# Edits to a nanobody designed against the synaptopodin-2 PDZ domain

Target, the PDZ domain of rat synaptopodin-2: FICISMTGGAPWGFRLQGGKEEKQPLQVAKIRSQSKASDSGLCVGDEVVSINGNPCADLTYPEVIKLMESITDSLHLLIKRPT

Starting nanobody, numbered sequentially along the chain: EVQLVESGGGVVQPGGSLRLSCAASGFTISSALMYWYRQAAGIERELIASINAAGTIYYVDSVKGRFTISRDNSENTMYLQMNSLRAEDTGLYYCAKLSLVVDRNGIIDFETGVVWGQGTLVTVSS

Here is the predicted structure of the unmutated complex.
């Protein structure tokens, strides 16, 4: 697992896909160049395991959005990078 | 349509006070994650304060104890009370709303998920 940290609030500069509704791991789909996400070491294809210590496997998209809406300044992602 | 309109900026001497307002329309301000950012000339915008729906508040260290974020739900308006102003507080102050969506393709967009106001200028000079 890899810990990715970003500070300074949204926008973070990435997109996610998959997740519970799609019956797939929640994975990074896009990273905007020159963004907090691009500077953090996050990569397309990374599986997001937790957000600020909150496991993501059973979260719906509205639940992921609500979790992100609670995060005031610093985002910490635990990710699993495919080999 | 979500809209944010800032007001209350102006010119003030060091040590002075200003109160900024962010009038919101198209959503209920108390149910959203709201931000204040500032941008000095030649510098990228920096987050200075935020408040989420639960009332959890963040301040950057440089404004703690001097700035107070609040909201008035009956007016659907967020405020930033700025006391003990310093020359380095000079800049364009933006309010912003986190606006995360899932698109038709099932993609959660954290790339561009902030709605910005137009900004209000604060100048601290003698």

All structures and binding effects described here are computed, and none is measured.

## Ile108Met/Val114Ala

The Ile108Met/Val114Ala candidate is predicted to bind far worse than the starting design, which remains the reference. In the reference's CDR3 loop, Ile108 pairs its backbone with target Leu16 and rests against target Tyr61 and Val64, while Val114 covers target Ala10 and Pro11. The candidate has no reliable pose. A more flexible methionine and a smaller alanine could each loosen the packing, but their effects cannot be separated.

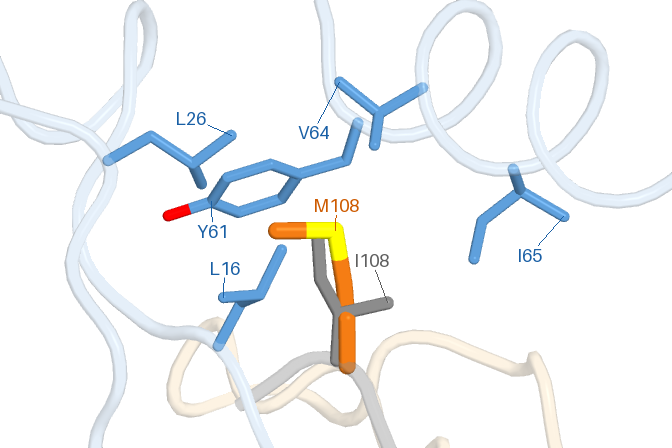
Ile108Met near target Leu16, Tyr61 and Val64, with the old side chain gray, the new one orange and target residues blue. The close-ups each come from a single predicted structure, whose polar contacts are dashed; the description keeps to bonds found in a majority of the models.

## Leu98Ile

Once Leu98Ile is in the sequence, predicted affinity is lower, and the edit is dropped. This CDR3 side chain switches its contact from target Glu69, on a helix, to Ala10, on a loop. Binder Leu100 takes up Glu69 and binder Tyr35 reaches target Gly9, apparently without compensating. Branching next to the backbone may fit less well here.

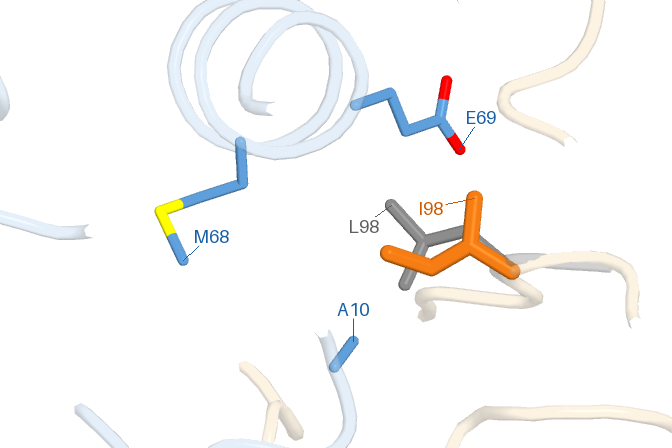
Leu98Ile with target Ala10, Met68 and Glu69.

## Asn52Asp/Tyr58Phe/Phe110Tyr

Introduced together, Asn52Asp/Tyr58Phe/Phe110Tyr are a large setback for predicted binding and are discarded. In the reference, CDR2 residue Asn52 hydrogen-bonds to the target Ser70 backbone, and Tyr58 lies against target Asp73. CDR3 residue Phe110 nestles among target Phe14, Leu16 and Met68. A hydroxyl in that nonpolar pocket could be costly, but the candidate cannot be placed confidently and no single edit can be blamed.

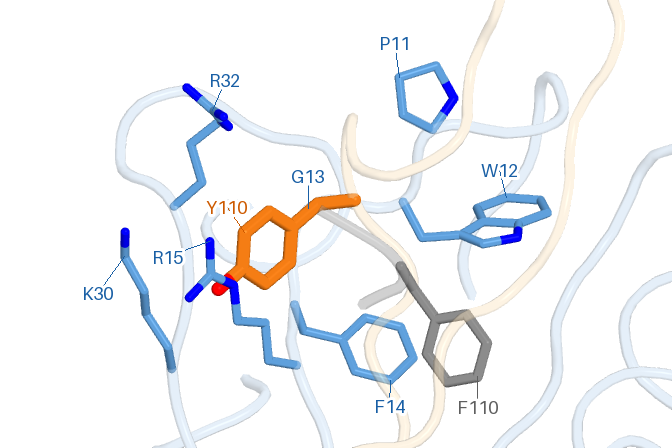
Phe110Tyr, with the candidate laid onto the reference pose, near target Trp12, Gly13 and Phe14.

## Gly106Ile

With Gly106Ile, the binder is expected to bind much less readily, so glycine stays. The backbone of this CDR3 glycine hydrogen-bonds to target Tyr61, whereas the candidate yields no dependable pose. The loop may need a backbone shape or a clearance that bulky isoleucine cannot provide.

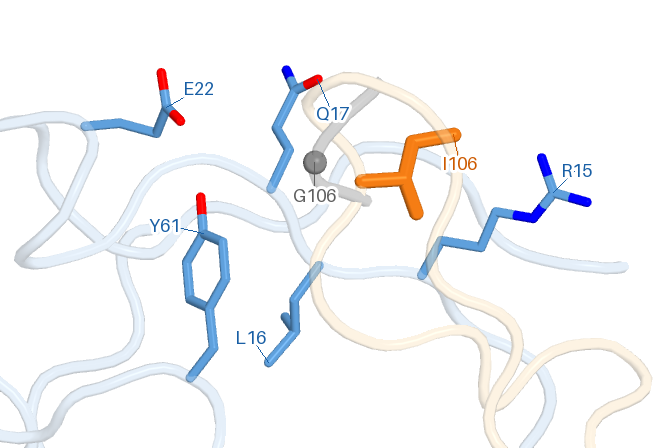
Gly106Ile near target Gln17, Glu22 and Tyr61.

## Leu100Trp

Consider Leu100Trp. It greatly hurts predicted binding and is not retained. Leu100, in CDR3, meets the target helix at Ile65 and Met68, but with tryptophan no convincing complex emerges. The large, rigid ring probably lacks room against this surface.

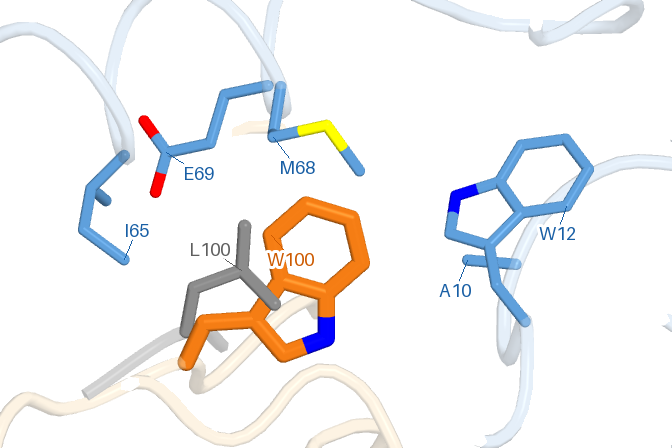
Leu100Trp near target Ile65, Met68 and Glu69.

## Phe110Leu

The Phe110Leu candidate is predicted to bind better and becomes the reference. Like phenylalanine, leucine contacts target Phe14, Leu16 and Met68, and its backbone hydrogen-bonds to those of target Trp12, Gly13 and Phe14. These unchanged contacts do not explain the gain, although the smaller side chain may sit more comfortably in the pocket.

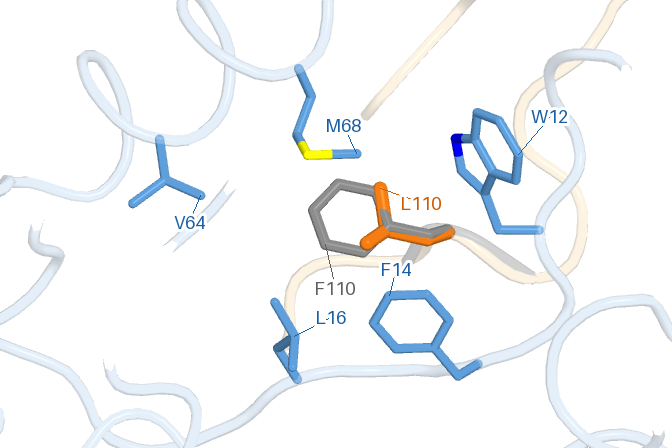
Phe110Leu among target Trp12, Phe14, Leu16, Val64 and Met68.

## Ser30Asn/Leu110Phe/Glu111Asp

With Ser30Asn/Leu110Phe/Glu111Asp in place, computed affinity is about unchanged, and the reference stands. Position 30, in CDR1, makes no lasting target contact in either form. Phe110 keeps the pocket contacts and adds packing against target Trp12. In CDR3, shortening Glu111 preserves the salt bridge to target Arg32 but loses those to Arg15 and Lys30, along with the backbone bond to Phe14. Binder Gly106 also loses its bond to target Tyr61. The neutral result may conceal offsetting effects.

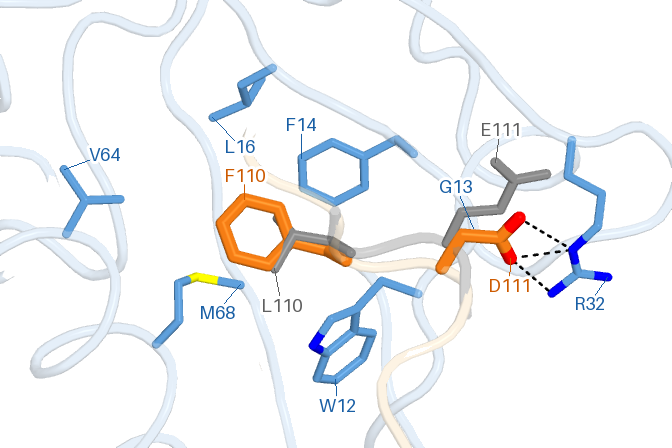
Leu110Phe/Glu111Asp with target Trp12, Phe14, Leu16, Arg32 and Met68.

## Leu100Ile/Ile107Thr

In this binder, Leu100Ile/Ile107Thr is a large improvement for predicted binding, and both CDR3 edits enter the reference. Ile100 retains leucine's contacts with target Ile65 and Met68. Ile107 lies against target Arg15, whereas Thr107 only grazes it and its neighbors, and binder Asp103 gains a salt bridge to that arginine. The smaller, polar threonine may give Asp103 access, or isoleucine may fit the helix better. Neither edit is tested alone.

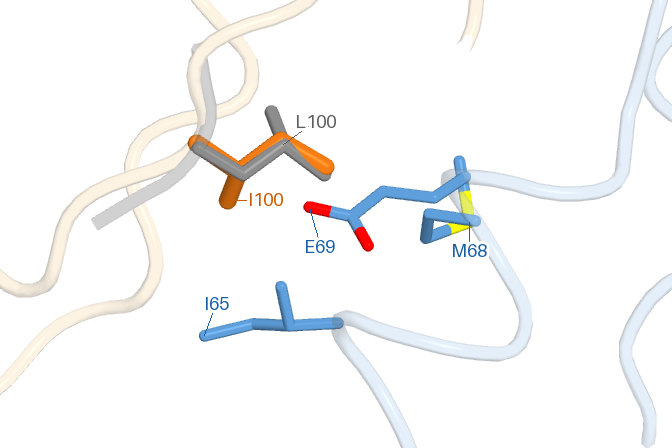
Leu100Ile beside target Ile65, Met68 and Glu69.

## Glu111Leu

Carrying Glu111Leu, the binder is predicted to bind far less readily, and glutamate is kept. Leucine preserves the backbone bond to target Phe14 but cannot form the reference's salt bridges to target Arg15 and Lys30, and contact with Arg32 disappears. Binder Leu110 also loses touch with target Leu16. This basic patch appears to need an acidic partner.

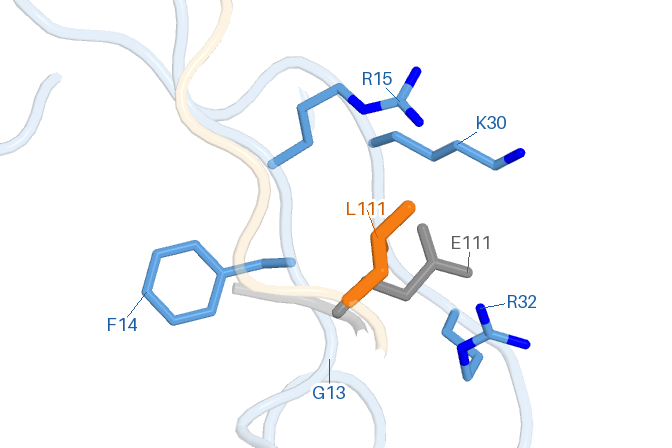
Glu111Leu with target Phe14, Arg15, Lys30 and Arg32.

## Thr56Asp/Thr112Asn/Gly113Ser

Next is Thr56Asp/Thr112Asn/Gly113Ser. The combination helps predicted binding and becomes the reference. In CDR2, Asp56 keeps only a trace of threonine's contact with target Thr72. In CDR3, Asn112 trades marginal contacts for a hydrogen bond to target Arg32, and Ser113 brushes target Ala10 and Pro11, where glycine has no stable contact. The new hydrogen bond is a plausible contributor, but the gain belongs to the set.

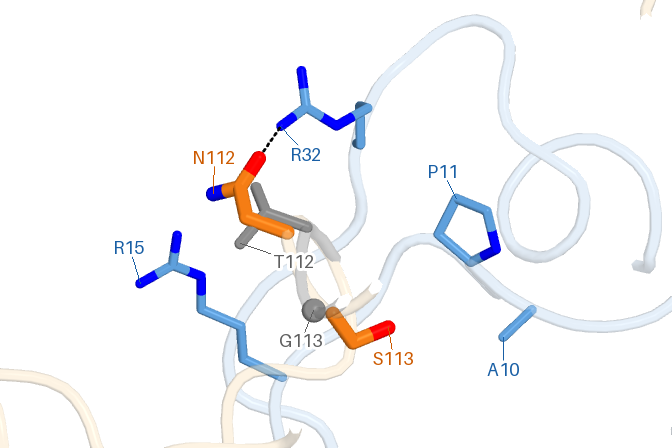
Thr112Asn/Gly113Ser with target Ala10, Pro11, Arg15 and Arg32.

## Tyr58Leu

The Tyr58Leu candidate is expected to bind worse and is set aside. Tyrosine rests against target Asp73, which leucine scarcely reaches. Elsewhere, binder Leu33 and Tyr35 lose their respective contacts with target Glu69 and Ala10, and framework Tyr37 loses its hydrogen bond to target Gly8. The broad ring may help seat this whole face of the nanobody.

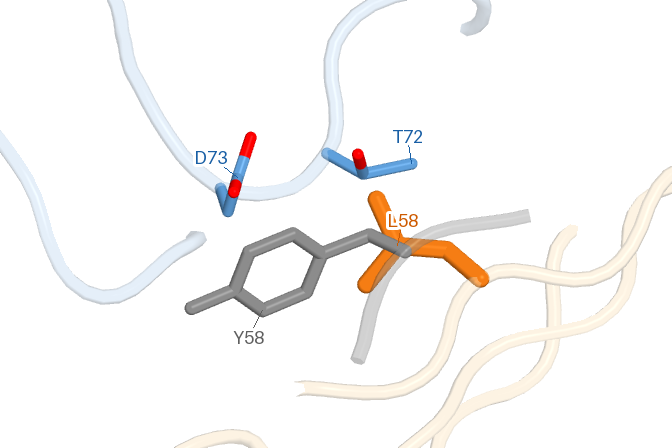
Tyr58Leu beside target Thr72 and Asp73.

## Ile108Thr/Glu111Asp

Once Ile108Thr/Glu111Asp is present, predicted affinity is much lower, and neither edit is kept. Thr108 maintains the backbone bond to target Leu16 but gives up the packing against Tyr61 and Val64. Asp111 holds its salt bridge to target Arg32 while losing those to Arg15 and Lys30. Nonpolar and charged contacts thus shrink together, and this candidate alone cannot distinguish their costs.

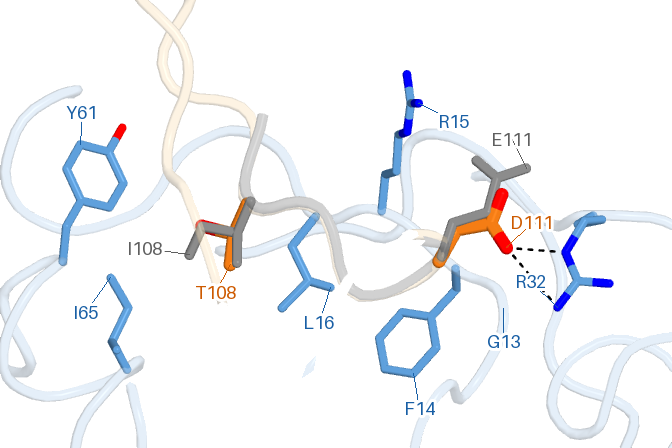
Ile108Thr/Glu111Asp with target Phe14, Arg15, Leu16, Arg32 and Tyr61.

## Tyr35His

Introduced into CDR1, Tyr35His is a large setback for modelled binding, so tyrosine remains. Tyr35 leans on target Ala10, whereas histidine finds no steady partner. Framework Tyr37 loses its hydrogen bond to target Gly8, which bonds to the binder's Leu47 backbone instead, and binder Glu44 approaches the like-charged target Asp39. The smaller, more polar ring may let the surfaces settle into a poorer arrangement.

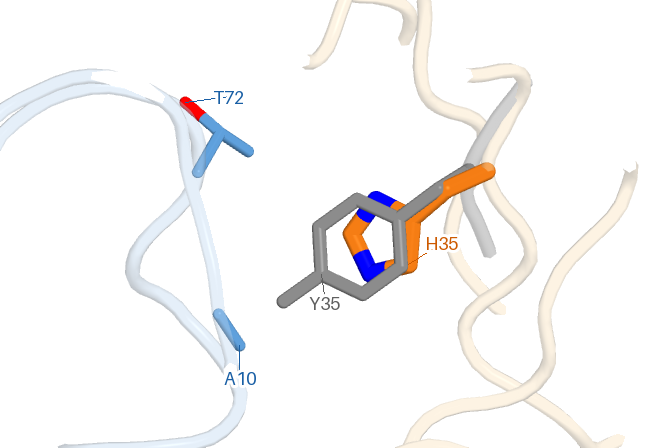
Tyr35His with target Ala10 and Thr72.

## Glu111Asp

With Glu111Asp alone, the binder is predicted to bind about as before, and the reference keeps glutamate. Aspartate loses the salt bridges to target Arg15 and Lys30 but retains the one to Arg32 and the backbone bond to Phe14. Set beside Glu111Leu, this suggests that charge matters more than reach. It also points to Ile108Thr as the likely liability in Ile108Thr/Glu111Asp.

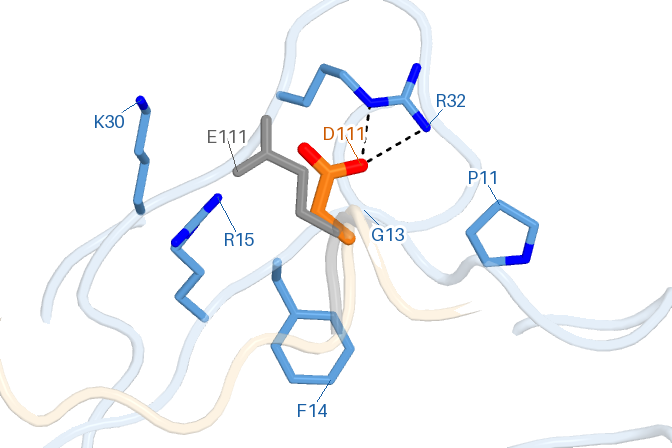
Glu111Asp with target Phe14, Arg15, Lys30 and Arg32.

## Asp109Leu/Leu110Val

Consider Asp109Leu/Leu110Val. This CDR3 pair severely hurts predicted binding and is discarded. Leu109 touches target Leu16 but forfeits aspartate's salt bridge to Arg15. Val110 loses leucine's pocket packing and backbone bonds, merely skimming target Phe14 and Arg15. Binder Gly106 and Ile108 lose their backbone bonds to the target as well. The loop appears to slip out of register, and either edit could be responsible.

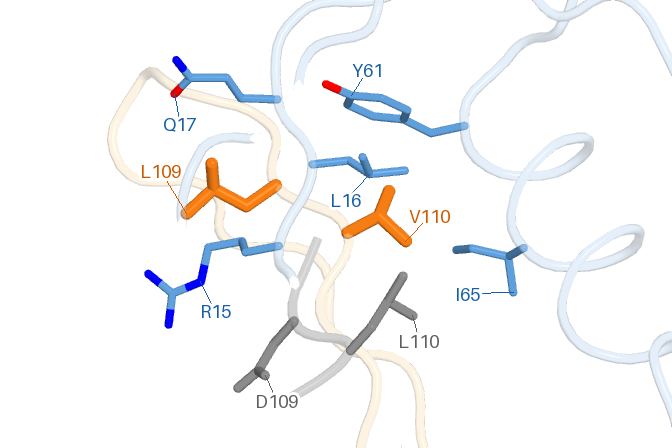
Asp109Leu/Leu110Val, with the reference laid onto the candidate's pose, near target Arg15, Leu16, Gln17 and Tyr61.

## Ser50Asn/Ile108Phe

The Ser50Asn/Ile108Phe candidate is predicted to bind worse, leaving the reference in place. In CDR2, Asn50 keeps serine's hydrogen bond to the target Thr72 backbone and adds packing there. Phe108 retains isoleucine's contacts and also presses against target Leu16, Leu26 and Ile65. However, binder Asp103 loses its salt bridge to target Arg15, and binder Leu33 and Leu47 part from target Thr72 and Asp73, respectively. Added bulk at either site may disturb more than it contributes.

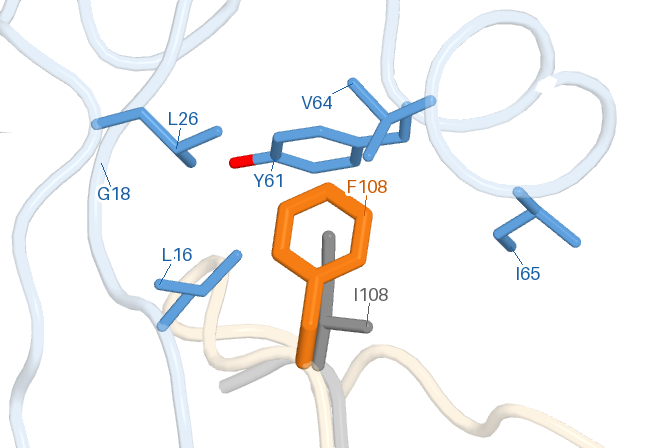
Ile108Phe among target Leu16, Leu26, Tyr61, Val64 and Ile65.

## Leu110Ile

With Leu110Ile in the sequence, computed affinity is lower, and leucine stays. Isoleucine still contacts target Phe14, Leu16 and Met68 and adds packing against Trp12, but the backbone hydrogen bond to Trp12 is lost. Branching close to the main chain may hinder the alignment that this bond requires.

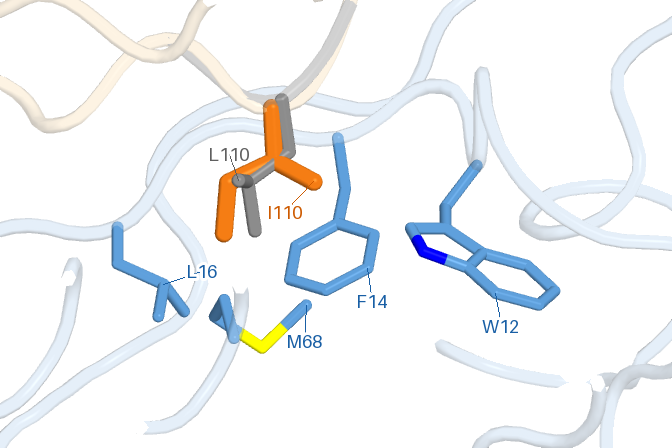
Leu110Ile among target Trp12, Phe14, Leu16 and Met68.

## Val102Leu/Glu111Asp

Introduced together, Val102Leu/Glu111Asp are a setback for predicted binding and are not retained. In CDR3, Leu102 contacts target Tyr61 as valine does. Asp111 again loses the salt bridges to target Arg15 and Lys30, and binder Asp103 now loses its bridge to Arg15 too. Because Glu111Asp alone is about neutral, the cost probably comes from Val102Leu or from the combination.

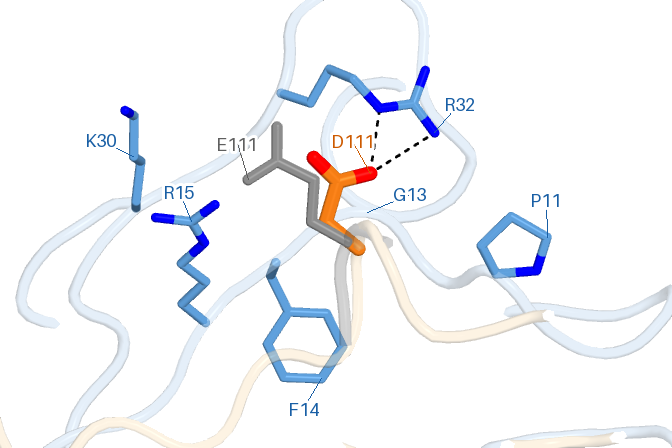
Glu111Asp near target Gly13, Phe14, Arg15, Lys30 and Arg32.

## The final design and the target's preferences

The best design carries Thr56Asp/Leu100Ile/Ile107Thr/Phe110Leu/Thr112Asn/Gly113Ser. It is predicted to bind far better than the start, with a confidently modelled interface.

Final sequence: EVQLVESGGGVVQPGGSLRLSCAASGFTISSALMYWYRQAAGIERELIASINAAGDIYYVDSVKGRFTISRDNSENTMYLQMNSLRAEDTGLYYCAKLSIVVDRNGTIDLENSVVWGQGTLVTVSS

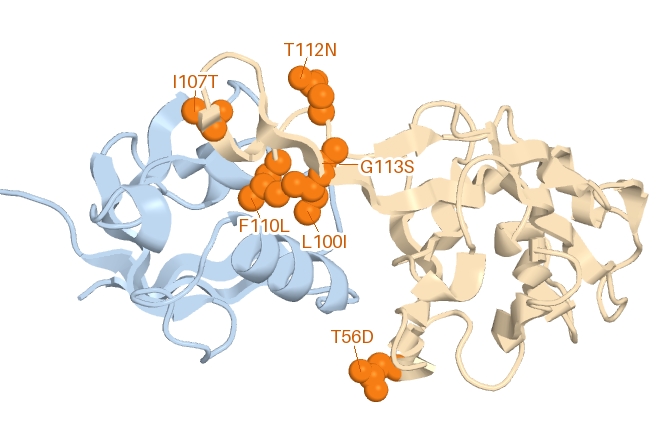
The final complex, with the target pale blue, the binder pale orange and the side chains that differ from the start as orange spheres.

The predictions favor a CDR3 that pairs its backbone with the target between Trp12 and Leu16 and presents medium-sized aliphatic side chains to the adjoining nonpolar surface. On the binder, this means leucine at 110, ahead of phenylalanine or isoleucine, together with Ile108, Ile100, Leu98 and Val102, and glycine at 106.

Toward target Arg15, Lys30 and Arg32, they favor acidic and polar partners: binder Asp103, Asp109 and either glutamate or aspartate at 111. Binder Thr107 and Asn112, like Ile100, are supported only as parts of combined edits. Outside CDR3, they favor keeping Tyr35 and Tyr58 against the target loops at Ala10 and Asp73.

The predictions argue against large side chains at binder positions 100 and 106, branching next to the backbone at 98 and 110, removing the charge at 111 and, probably, a small polar residue at 108.